Student: The target is diaminopimelate epimerase from Pseudomonadota.

Target sequence: MRIGIVKCHGSGNDFPMIDGRQVTMTDDYWSGVAVALADRAGPVGGDGLLVLTSGGGGDFGMRMWNPDGSEAETCLNGLRCVARWGMEQHAFLTADVKLKTSSARVARVDDLAPGVATIREEVGPADLQLSYWPMNIGQDELVDEVCDRLPSTRAFTAIGMPNPHLVAFVDRIDDAELEAIGRFCEGRPRVLPNRANVSFVELRGTSDLFVRTFERGVGLTNSCGSAMAAAAYAACLTGRRAYDAPMTVYNAGGLVRATADGGGDVAIEGNATFEWRGEIEVDPARETARDLEIIERYEDEVAAWDAVVEGMVVPPRSDMPDGPLSTATSQQAGKSSYLSPEGERGGRGGRGGKISWDGFSAVTPGSIGKE

Starting binder: MKSEKSKLLEGEEEFPPEERLKRRLMLFRAHVENRLEDIEEGDPDSEEFKLEMKIYLELFAIQIKEMLEIAKEI

Tutor: Every structure and change in binding discussed here is computed, not measured.

Student: The first mutant combines K2N, E12V, L59V and Q63T. Binder K2 touches target E145, and E12 has no steady partner. L59 rests on target P151, A180 and I181, while Q63 hydrogen-bonds to P151's backbone and touches T153. Might this mutant be expected to bind more poorly?

Tutor: Yes, much poorer binding is expected, and no reliable pose emerges. Shorter side chains at 59 and 63 may fall short of the target, but the four mutations share the blame.

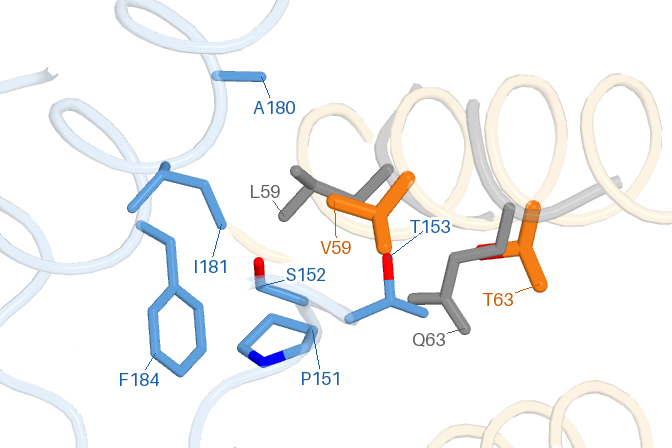
L59V and Q63T are overlaid on the template's pose near target P151, T153, A180 and I181, with old side chains gray, new ones orange and target residues blue. Dashes in these pictures mark polar contacts in a single prediction; the description keeps to bonds found in a majority of the models.

Student: L9, in the binder's first helix, sits against target V146 and T153. Is L9V an upgrade?

Tutor: No, a large predicted downgrade. Valine keeps V146 but loses T153, and binder L27 leaves target D148. Leucine's reach probably matters here.

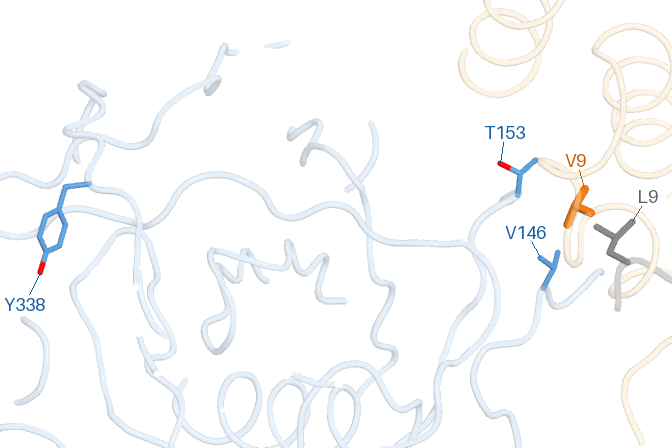
L9V is shown beside target V146 and T153.

Student: Evaluate D38E, in the second helix, where the aspartate forms a salt bridge with target R190: better binder, worse binder, or equivalent?

Tutor: Better binder, as predicted, so this becomes the template. Yet E38 has no steady partner, and binder N34 and E37 lose contacts with target R149. The contacts don't explain the gain.

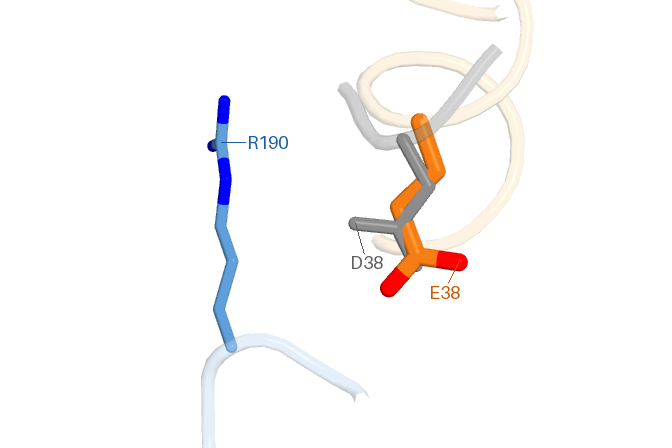
D38E is shown beside target R190.

Student: Binder E41 also pairs with target R190. How does E41V affect recognition?

Tutor: Predicted recognition is essentially the same, so the template stays. Valine only grazes R190, suggesting this salt bridge is dispensable.

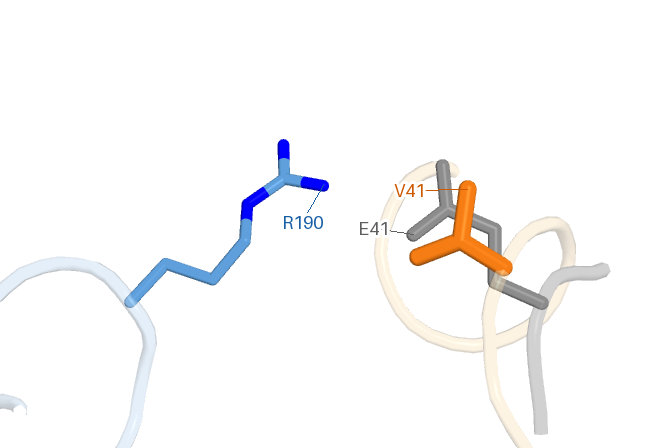
E41V is shown beside target R190.

Student: Binder K2 now touches target Q139, S6 brushes V146 through D148, L9 meets V146 and T153, and N34 hydrogen-bonds to D148's backbone. With K2E, S6D, L9E and N34G, does the binder become less sticky?

Tutor: Yes, far less sticky in the prediction, with no dependable pose. New acids near target D148 could be repelled, and glutamate suits leucine's nonpolar contact poorly, though neither effect is isolated.

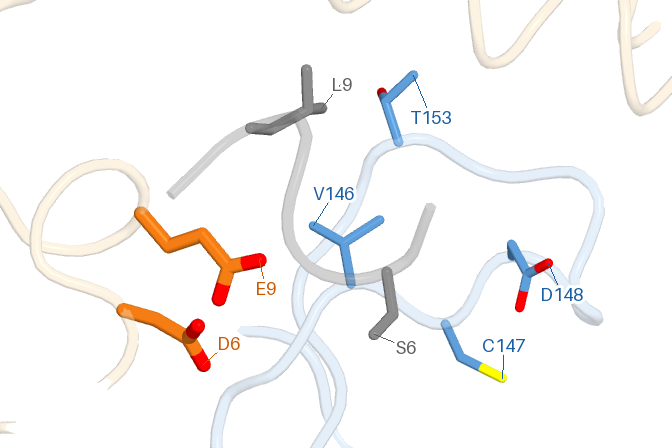
L9E and S6D are overlaid on the template's pose near target V146, C147, D148 and T153.

Student: Binder E14 has no steady partner. In the third helix, E52 grazes target G187, I55 lies against R183 and F184, and Y56 against P151 and F184. Might E14A, E52T, I55L and Y56P be expected to weaken binding?

Tutor: Yes, much weaker binding is expected. The binder shifts: T52 meets G187 and E38 gains P189 and R190, but L55 loses F184 and P56 loses P151. Proline plausibly disrupts the helix, though it isn't tested alone.

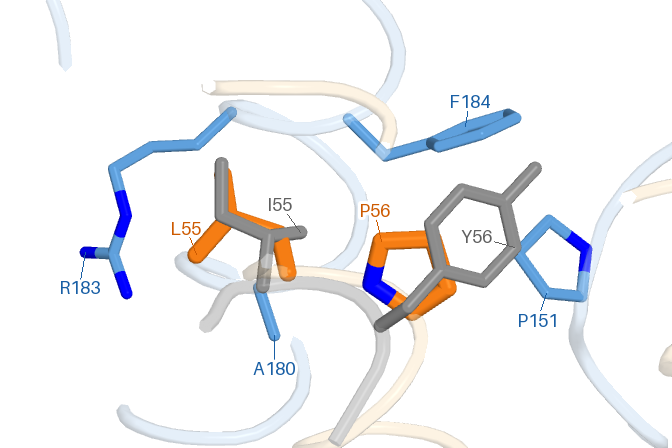
I55L and Y56P are shown near target P151, A180, R183 and F184.

Student: Next come E14A, L27M, E52Y and I55V. Binder L27 touches target D148 and T153, and the others start as before. Is this an upgrade?

Tutor: No, a large predicted downgrade, without a trustworthy pose. Tyrosine might crowd the surface near target G187, but no single cause can be assigned.

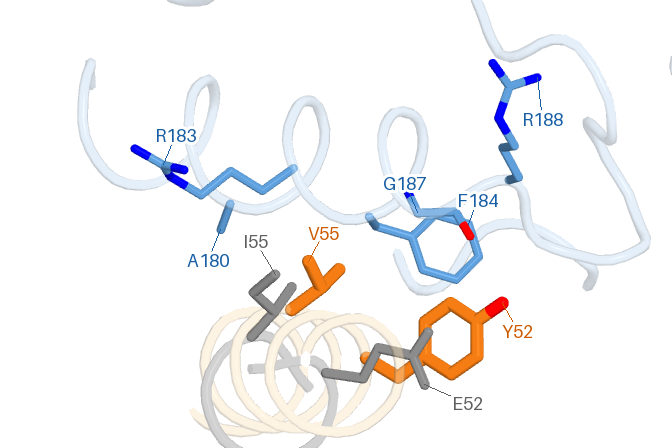
I55V and E52Y are overlaid on the template's pose near target R183, F184 and G187.

Student: Evaluate K5L, E52M and I55G. Binder K5 leans on target D148, E52 skims G187, and I55 covers R183 and F184.

Tutor: A better binder by prediction, and the new template. L5 keeps D148, M52 spreads over F184, G187 and P189, and G55 makes only faint contact. In the shifted pose, binder R35 reaches F184 and E48 reaches G187 and R188, while L9 leaves V146. Perhaps glycine makes room for flexible, nonpolar methionine to settle in, but the credit belongs to the set.

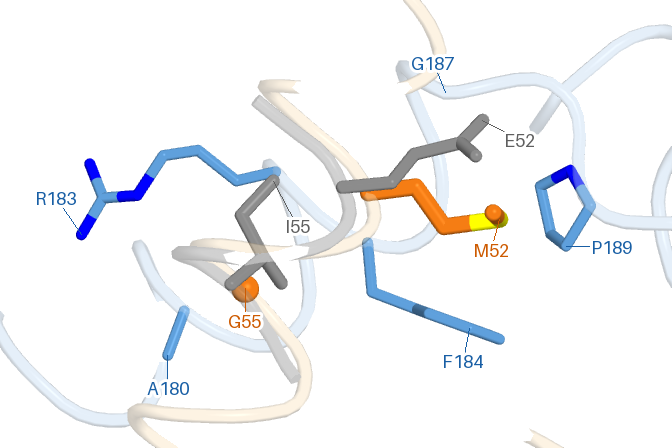
I55G and E52M are shown near target R183, F184, G187 and P189, with the old binder overlaid on the new pose.

Student: What do G11N, E13K, N34D and A61E do to recognition? Of these binder residues, only N34 has a steady contact, its hydrogen bond to target D148's backbone.

Tutor: Predicted recognition improves, and all four enter the template. D34 forms a salt bridge with target R149, while the other three still lack partners. The pose moves, with binder S3 hydrogen-bonding to D148 and H31 leaving it. The new charge pair is a plausible contributor, though not isolated.

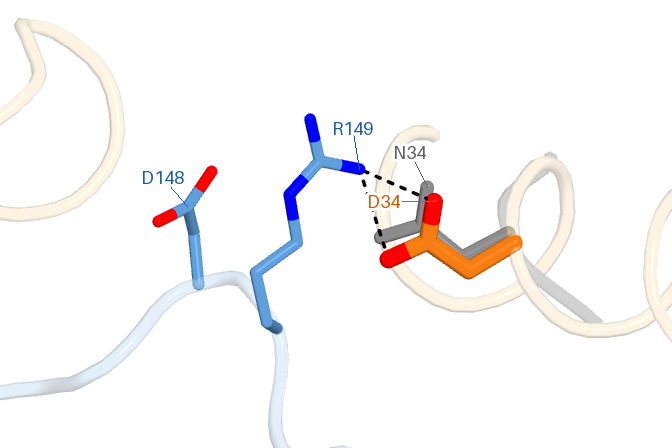
N34D is shown beside target D148 and R149.

Student: Binder L9 touches target T153, which R24 brushes. E48 lies on G187 and pairs with R188, and M52 covers F184, G187 and P189. Do L9F, R24L, E48Y and M52D make the binder less sticky?

Tutor: Yes, it is predicted to be far less sticky, with no reliable pose. Removing a salt bridge and placing charge on a nonpolar patch could both hurt, as could extra bulk at 9.

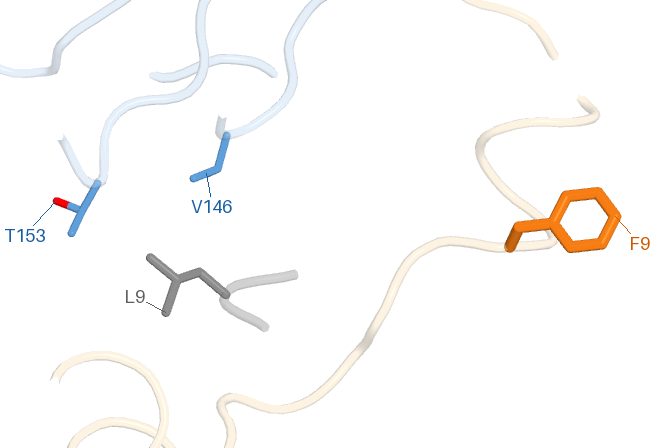
L9F is overlaid on the template's pose near target V146 and T153.

Student: Might R24L, E41N, L59Y and Q63E be expected to bind more poorly? Binder R24 brushes target T153, E41 pairs with R190, L59 fits against P151, A180 and I181, and Q63 contacts P151's backbone and T153.

Tutor: Yes, far poorer binding is expected, again without a dependable pose. Tyrosine may be too large, and glutamate cannot donate a hydrogen bond to a backbone carbonyl as glutamine can. Both explanations remain inferences.

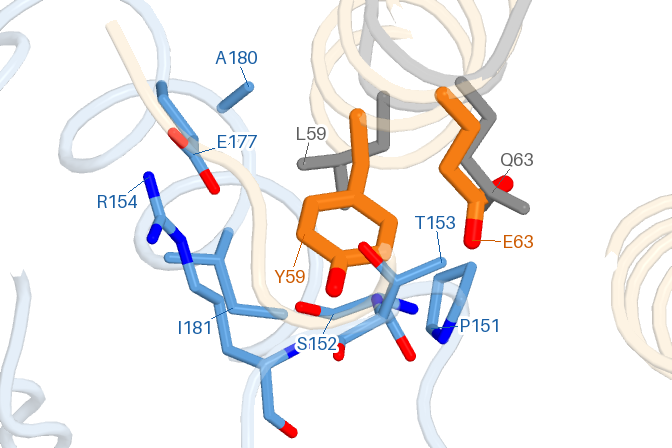
L59Y and Q63E are overlaid on the template's pose near target P151, T153, A180 and I181.

Student: Binder E38 now only grazes target F184, P189 and R190. Is E38L an upgrade?

Tutor: No, a large predicted downgrade. Leucine skims F184 and R190, and the pose shifts, separating binder L27, R35 and K54 from target D148, F184 and R183, respectively. An acid near R190 may help position the binder even without a steady salt bridge.

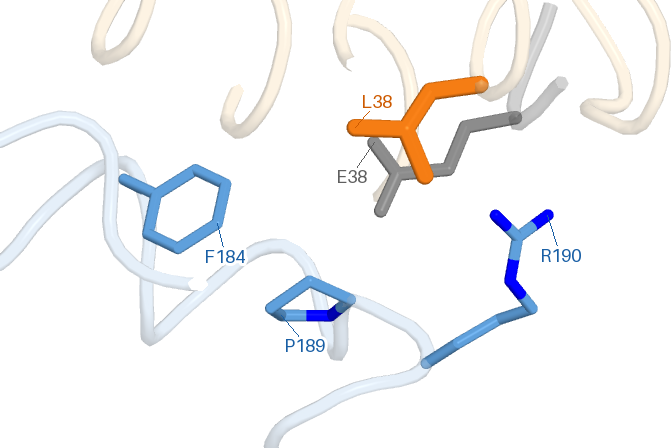
E38L is shown near target F184, P189 and R190.

Student: Evaluate H31F, K54E and Y56D. Binder H31 hydrogen-bonds to target L150's backbone and touches P151 and S152. K54 sits against the similarly charged R183, and Y56 against P151 and F184.

Tutor: Worse binder, the prediction says. F31 touches D148, L150, P151 and S152 but cannot make the hydrogen bond. E54 hardly reaches R183, and D56 puts charge against P151 and F184. Binder D34 and E38 gain R190, while L27 loses D148. The lost hydrogen bond and tyrosine ring may outweigh those gains.

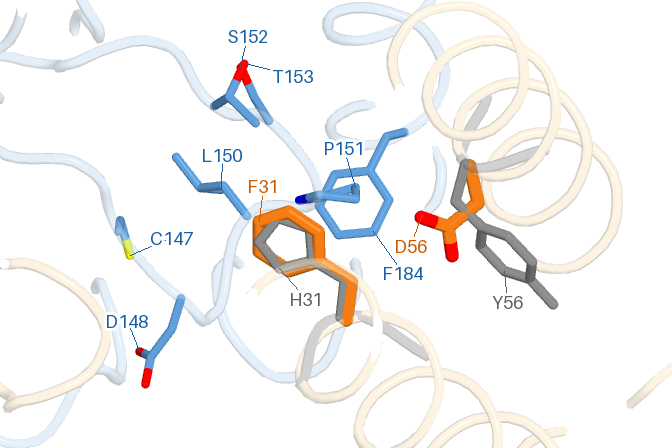
H31F and Y56D are shown near target L150, P151, S152 and F184, with the old binder overlaid on the new pose.

Student: Binder E37 forms a salt bridge with target R190. How does E37D affect recognition?

Tutor: Predicted recognition is about the same, so the template stays. Aspartate keeps the bridge, and binder L9 regains target V146. Either acid seems to serve.

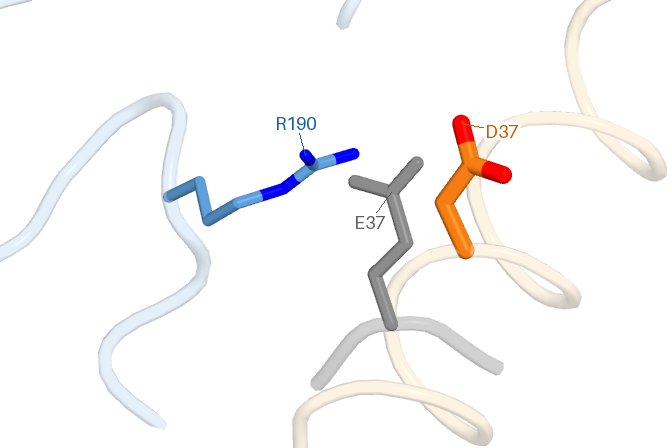
E37D is shown beside target R190.

Student: Which design is best overall?

Tutor: The template carrying K5L, G11N, E13K, N34D, D38E, E52M, I55G and A61E. Its modelled interface is confident, and it is predicted to bind far better than the start.

Final binder: MKSELSKLLENEKEFPPEERLKRRLMLFRAHVEDRLEEIEEGDPDSEEFKLMMKGYLELFEIQIKEMLEIAKEI

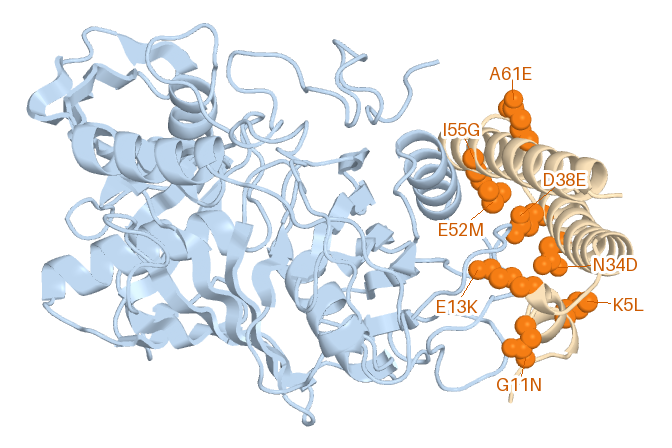
The final complex shows the target in pale blue, the binder in pale orange and side chains that differ from the start as orange spheres.

Student: What does this target want from a binder?

Tutor: The predictions favor nonpolar cover for target P151, A180, I181, F184 and P189, supplied by binder M52, Y56 and L59, with glycine at 55 accompanying that methionine. They favor leucine at 9 against target T153, and hydrogen-bonding side chains, H31 and Q63, against the backbone of target L150 and P151.

They also favor acids facing the target's arginines: binder D34 at R149, E48 at R188, E58 at R183, and E38 plus either acid at 37 near R190. Position 41 appears more forgiving.

The clearest things to avoid are valine at 9 and leucine at 38, each tested alone. Combined mutants also argue, less directly, against charge at 52 or 56, proline in the third helix, resizing L59, and replacing H31 or Q63.